Scientist: The starting design is a nanobody against the DNA polymerase III chi subunit, a HolC family protein from Francisellaceae.

Target: MKVSFRILNSNIDEELMNYITDFVVKGYSPEKRVAILADKTLAKHIDEKLWKDGEDIFIPHFCAINSTEYDKYPNVPVFITDNMFLVLDHDLLINITNLPVNIAKKAPKEIIEIVDQKENRLAVSRKKYVYYKQLGIQPKHEKG

Starting design: EVQLVESGGGLVQAGGSLRLSCVASGIIVSEAVMAWYRQPPGNERDWVATIKDSSTYYADSVKGRFTVSRDNAKNTLYLQMNSLEPEDTATYYCWDMRGKIWGQGTLVTVSS

The predicted pose of the binder on its target:
């Protein structure tokens, strides 16, 4: 199981969301199951941007941020949620929450931790790095 | 209040054709991003086709056999299913993708 950190050179939320949506669009494959773990506000914004970015390619996706949606959602190549219990059986998990991914029961094939220059996200990223190292994982830093 | 009502499902032999209809109220189908999903018995709901503006998109498993369309005057979404295979057996759902509203579904059974 692979963990990597991608550190952006910006503290602007719109640039964070643009990076995430561009990354998802450029890496899209109908056979690859991608989950995006984000709080409700960011999840909604990512969902809306993916609807706008479909001019040349359509990406089937679903955003689950309430109890009705958590219980019943379609099988889609891109799944966006704030519920960490729904994202553990994907090929790739993109995490932009303040918590490391709890992989005690099941883990995705790869985790990408997205970090920008906001103080709280930088502080949290250090804690996430320590968490993964304590599990015997050596996280990589990749160019943003 | 948004409502989506599917119809047109039934029993058909392999190689046959069916046309599914989805009548909408509370939304304007021509302005929405509308989709068909299907749920085979005991499985998850899988994406089938989407219509967005004047463009249509299909899952690889149905491309060339299924056609999504709409009738704006009747506020109705259609799925024309040709060359049906037993693997197409599922409950078919109409879906308003942005509003996250499902219909109740219509069952399609394809016998060999």
């Amino acid at each position: 199981m692979k963990v990597s950190f991608r550190i952006l050179n910006s503290n602007i939320d719109e640039e964070l969301m643009n990076y995430i949506t561009d990354f998802v669009v450029k890496g899209y494959s109908p056979e690859k199951r991608v989950a995006i773990l984000a709080d409700k506000t960011l999840a909604k914004h990512i969902d809306e941007k993916l609807w706008k970015d479909g001019e040349d390619i359509f990406i089937p996706h679903f955003c689950a941020i309430n109890s009705t949606e958590y219980d019943k959602y379609p099988n889609v190549p891109v799944f966006i949620t704030d519920n960490m219990f729904l994202v553990l059986d994907h090929d790739l998990l993109i995490n932009i929450t303040n918590l490391p991914v709890n992989i005690a029961k099941k883990a995705p094939k790869e985790i990408i931790e997205i970090v920008d220059q906001k103080e709280n996200r930088l502080a949290v990223s250090r804690k996430k790095y320590v968490y993964y190292k304590q599990l015997g994982i050596q996280p990589k830093h990749e160019k943003g | 209040e948004v409502q989506l009502v599917e119809s047109g499902g039934g029993l058909v032999q392999a190689g046959g054709s069916l046309r599914l209809s989805c009548v909408a109220s509370g939304i304007i189908v021509s302005e929405a991003v509308m989709a068909w999903y299907r749920q085979p018995p005991g499985n998850e709901r899988d994406w089938v086709a989407t219509i967005k503006d004047s463009s249509t998109y299909y899952a690889d498993s149905v491309k060339g056999r299924f056609t999504v369309s709409r009738d704006n005057a009747k506020n109705t979404l259609y799925l024309q299913m040709n060359s049906l295979e037993p693997e197409d057996t599922a409950t078919y759902y109409c879906w308003d993708m942005r509003g996250k509203i499902w219909g109740q579904g219509t069952l399609v059974t394809v016998s060999s």

How does it sit?

Colleague: Every structure and binding outcome here is computed, not measured. Numbering runs sequentially along each chain, without an antibody scheme. The binder's V33, M97 and R98 gather around target W51, while its W47, T50 and Y57 meet target F58. In CDR3, W95 rests on target F62 and K100 pairs with target E69. Framework residues cover the target loop at P74 and N75.

Scientist: In the first round, is there any binding benefit from T50P, in CDR2?

Colleague: No predicted benefit, and no harm. Proline keeps threonine's contact with target F58 and adds P60. Elsewhere, contacts are traded: the hydrogen bond to target N75's backbone passes from binder R45 to Y37, for example. Gains and losses may cancel, and the start remains the working design.

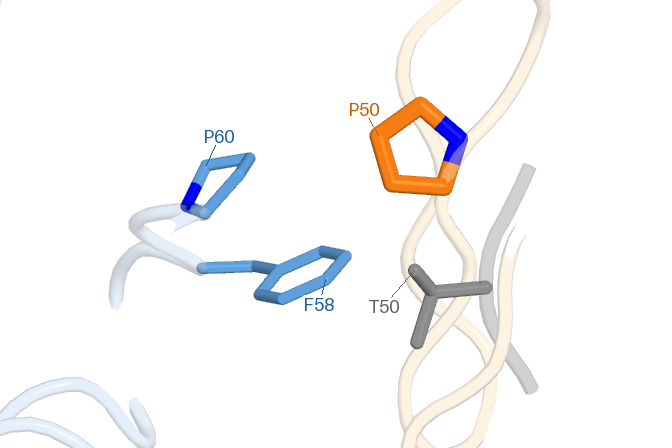
T50P beside target F58 and P60, with the old side chain gray, the new one orange and target residues blue. Only one of the repeated predictions is pictured each time, with dashes for its possible hydrogen bonds; some don't hold up in repeat predictions, and the text doesn't count them.

Scientist: Does R98L, in CDR3, enhance binding?

Colleague: No, it reduces predicted binding. Arginine lies against target W51, whereas with leucine the binder has no reliable placement. A hydrophobic side chain is apparently not enough beside that ring, so arginine's reach or charge may matter.

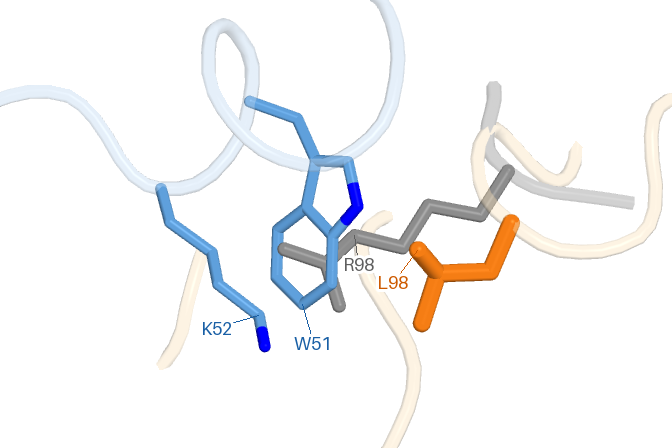
R98L with target W51 and K52.

Scientist: Does K52F, in the binder's CDR2, favour binding or disfavour it?

Colleague: The prediction disfavours it. Lysine donates a hydrogen bond to the backbone of target W51. A phenylalanine side chain cannot, which may be why no convincing complex emerges.

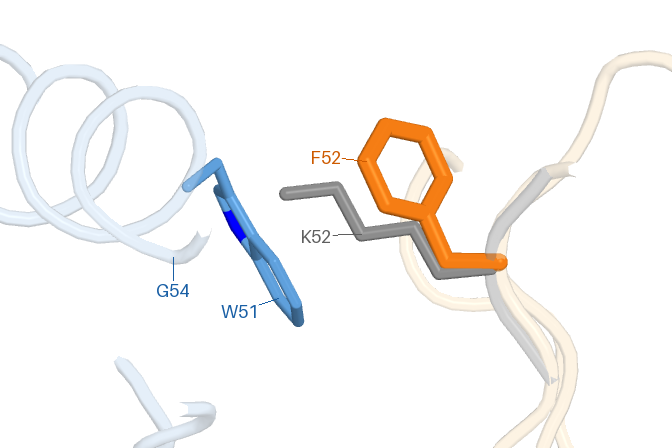
Binder K52F, overlaid on the earlier pose, with target W51 and G54.

Scientist: Any benefit from K100S, in CDR3?

Colleague: None, it's a predicted liability. Lysine lies along target F62, C63 and E69, hydrogen-bonding to C63's backbone and forming a salt bridge with E69. Serine is uncharged and probably too short to span that site, and the binder's position becomes uncertain.

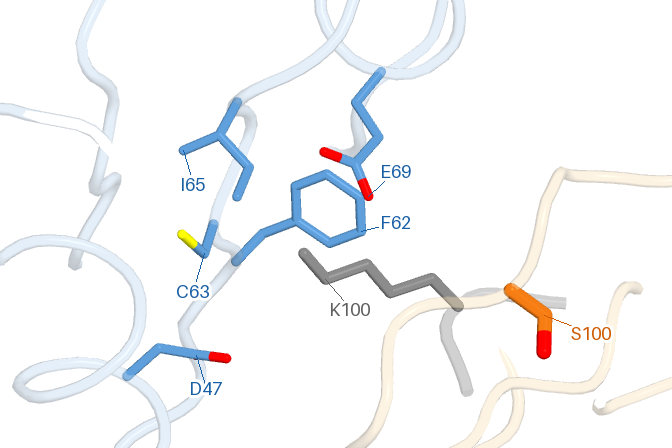
K100S with target D47, F62, C63, I65 and E69.

Scientist: Does a larger replacement, K100L, enhance binding?

Colleague: No, binding is expected to weaken. Leucine could mimic part of lysine's hydrocarbon stem, but it lacks the amino group that engages target C63 and E69. No dependable pose results, suggesting that nonpolar bulk cannot replace those bonds.

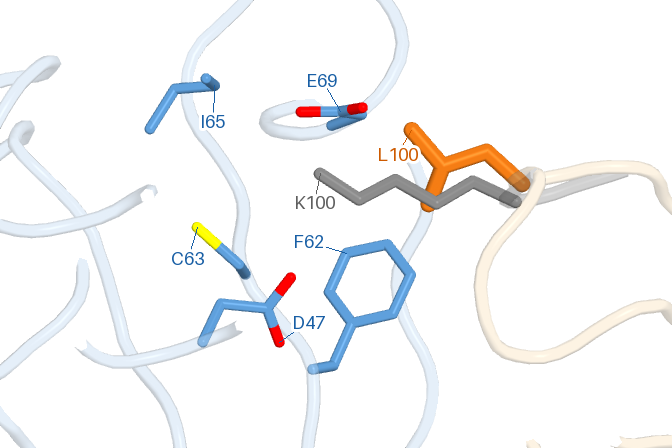
K100L, overlaid on the earlier pose, near target F62, C63 and E69.

Scientist: Is W95R, also in CDR3, favourable or unfavourable?

Colleague: Unfavourable, as modelled. Tryptophan sets a broad aromatic surface against target F62. Arginine brings a flexible, charged group to what looks like a hydrophobic contact, and the binder no longer settles clearly on the target.

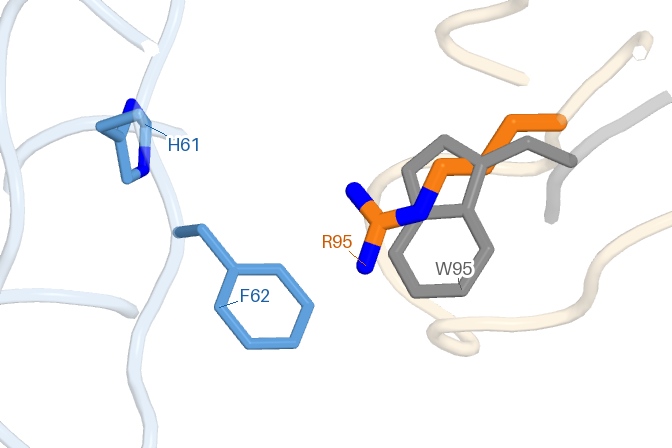
W95R with target H61 and F62.

Scientist: Any gain from removing a side chain, with K100G?

Colleague: None, it's a computed setback. Glycine has nothing to extend toward target F62, C63 or E69, and it may loosen CDR3 too. How this variant would dock is unresolved.

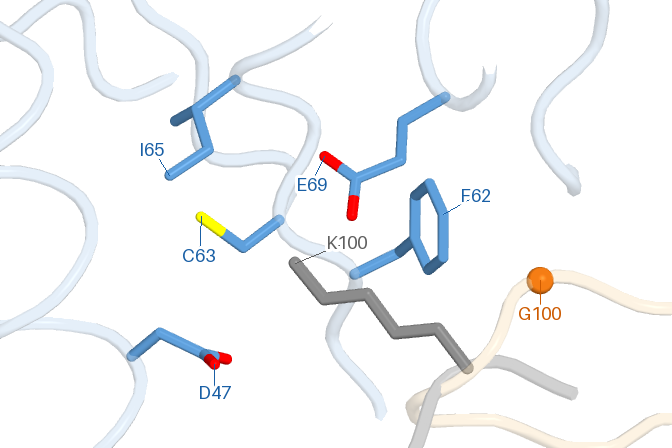
K100G near target F62, C63 and E69.

Scientist: Does the Y57N swap in CDR2 improve binding?

Colleague: No, predicted binding drops. Tyrosine leans on target F58, and the small, polar asparagine probably cannot cover that ring as well. The variant has no trustworthy pose from which to read new contacts.

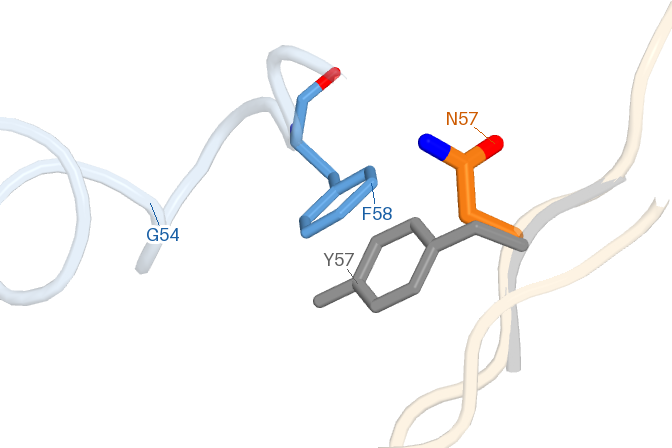
Y57N, overlaid on the earlier pose, with target G54 and F58.

Scientist: Does K100Y favour binding or disfavour it?

Colleague: Disfavours it, by prediction. A ring might seem a good partner for target F62, but tyrosine cannot make lysine's salt bridge with target E69, and the docking is again unclear. The working design is still the starting sequence.

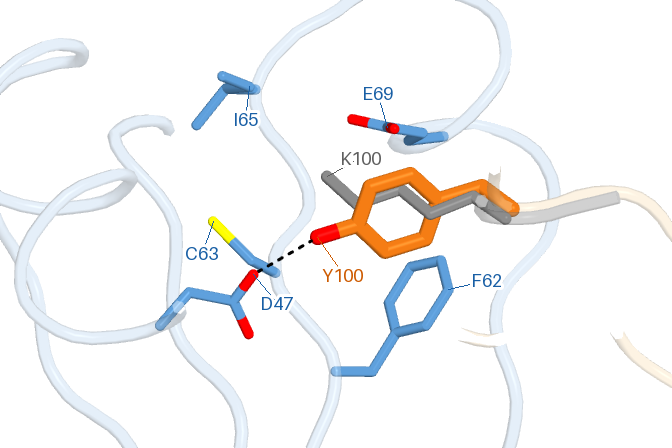
K100Y near target F62, C63 and E69.

Scientist: Any binding benefit from V33I, in CDR1?

Colleague: Yes, a predicted benefit. Isoleucine touches target W51 as valine does, and its extra carbon may fill the space better. Binder W95 now reaches W51 too, although R98 loses it and M97 leaves target F58. V33I enters the working design.

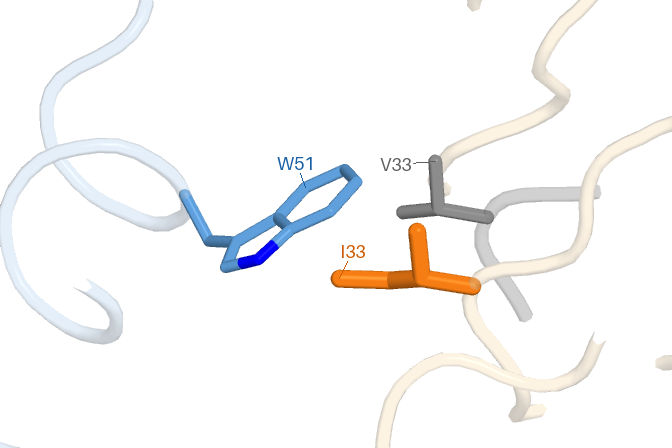
V33I with target W51.

Scientist: From there, does I33Y enhance binding?

Colleague: Yes, the predicted gain is large. Tyrosine keeps target W51 and extends to target K52 on the same helix. In CDR2, binder K52 gains a hydrogen bond to target G54's backbone, while binder Y57 bonds to target E55's backbone and touches target I57. Binder W95 gives up its W51 contact. The larger side chain may seat CDR2 better against that target loop, and Y33 is carried forward.

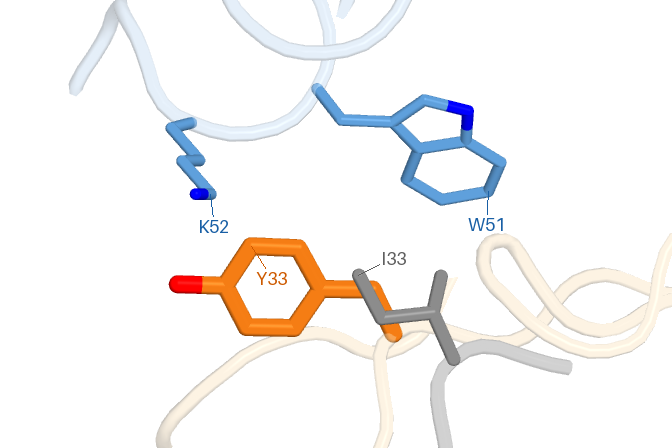
I33Y with target W51 and K52.

Scientist: On that background, does K100N help or hinder?

Colleague: It hinders modelled binding severely. Lysine still holds target C63's backbone and E69, and with asparagine there is no credible bound arrangement. Asparagine can donate hydrogen bonds, so what's missing is probably length, positive charge or both.

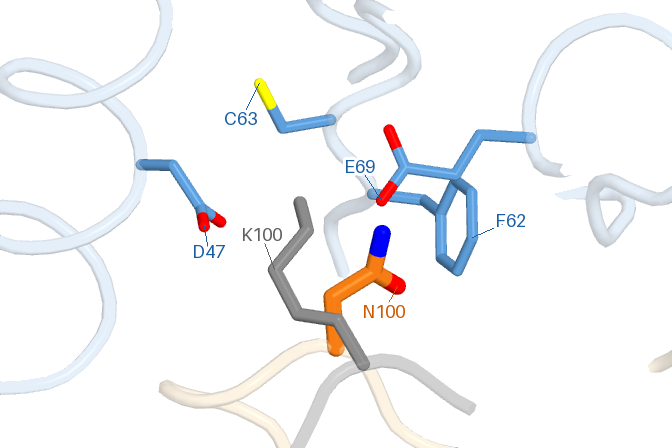
K100N, overlaid on the earlier pose, with target D47, F62, C63 and E69.

Scientist: Any benefit from M97I, in CDR3?

Colleague: None, it's a major predicted liability. Isoleucine still meets target W51, but binder Y33 loses target K52, and the binder's own K52 loses its hydrogen bonds to the backbone of target D53 and G54. A branched side chain may fit less easily than flexible methionine, disturbing the neighbouring loops.

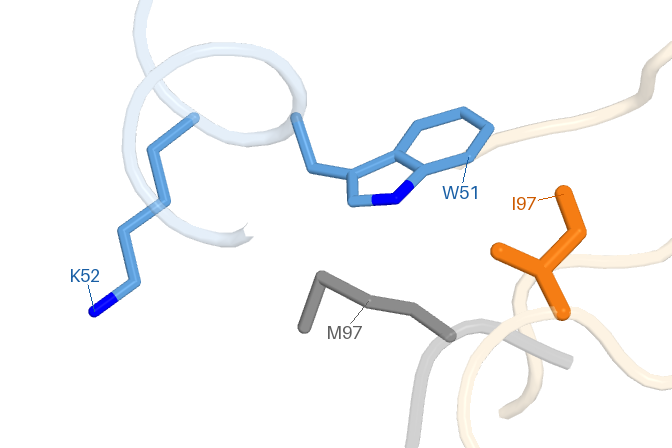
M97I with target W51 and K52.

Scientist: Does the Y57Q variant enhance binding?

Colleague: No, computed binding falls sharply. Tyrosine lies against target I57 and F58 and bonds to E55's backbone. With glutamine the binder shifts, and the new residue hydrogen-bonds to target Y28 and F58's backbone instead. Other contacts form too, but binder Y33, E44 and R45 lose their packing against target K52, N75 and P74, respectively. The ring seems to help hold the binder in register.

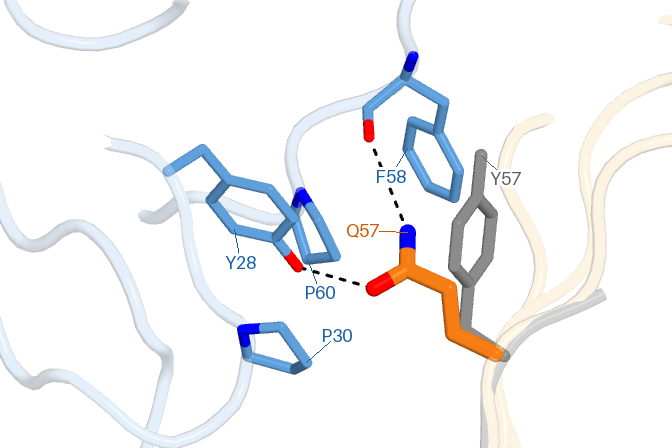
Y57Q, with the old binder overlaid on the new pose, beside target Y28, P30, F58 and P60.

Scientist: Does S55G, in CDR2, favour binding or disfavour it?

Colleague: The prediction favours it. Neither serine nor glycine touches the target consistently, so direct contacts don't explain this. The neighbouring binder S54 does gain contact with target E55, perhaps because glycine lets the loop turn more freely. G55 joins the working design.

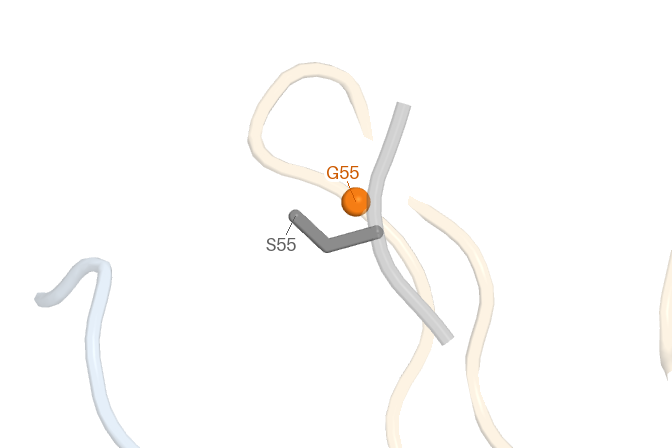
S55G, with no target residue close enough to be drawn.

Scientist: With G55 in place, any benefit from Y33I?

Colleague: None, it's expected to weaken binding. Here isoleucine touches both target W51 and K52, as tyrosine does, so reaching K52 cannot alone explain tyrosine's advantage. Binder A35 gains contact with target W51, but M97 loses target E48, and framework W102 loses its packing and hydrogen bond with target K72. Tyrosine may support the fit of the wider interface, and it stays.

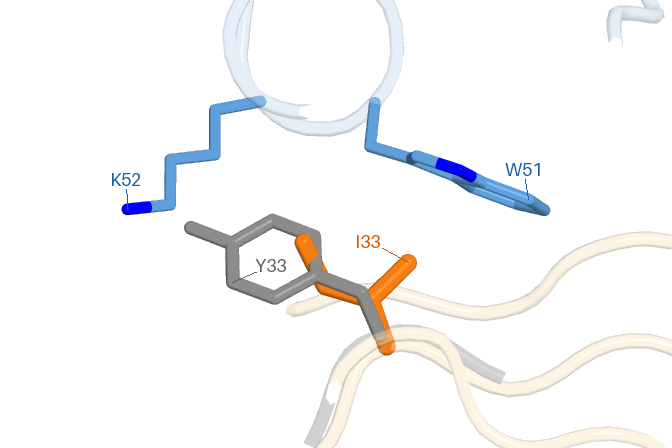
Y33I with target W51 and K52.

Scientist: Which design comes out best overall?

Colleague: The one carrying V33Y+S55G. It is predicted to bind far better than the start, with a confidently modelled interface.

Final design: EVQLVESGGGLVQAGGSLRLSCVASGIIVSEAYMAWYRQPPGNERDWVATIKDSGTYYADSVKGRFTVSRDNAKNTLYLQMNSLEPEDTATYYCWDMRGKIWGQGTLVTVSS

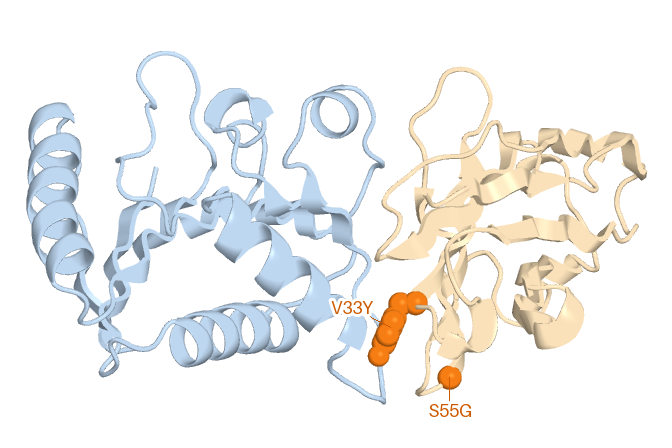
The whole final complex, with the target pale blue, the binder pale orange and the V33Y+S55G changes as orange spheres.

Scientist: So what does this target want from a binder?

Colleague: The predictions favour covering its aromatic residues W51, F58 and F62. Against W51, they prefer tyrosine at binder position 33, unbranched methionine at 97 and arginine nearby at 98. Against F58, they favour a ring at binder 57, beside W47 and either threonine or proline at 50. Against F62, they prefer tryptophan to arginine at binder 95.

Around that core, they favour long, positive hydrogen-bond donors: binder K52 for the target backbone at W51, D53 and G54, and binder K100 for target C63 and E69. Glycine suits binder position 55, apparently indirectly. The framework's Y37, E44, R45, D46 and W102 cover the target loop from K72 to N75, though no swap tests them.

The predictions argue against trading the interface rings for polar side chains, putting branched isoleucine at 97, or neutralising binder positions 52, 98 and 100. At 100, small, polar, aliphatic and aromatic replacements all fall short of lysine in predicted binding.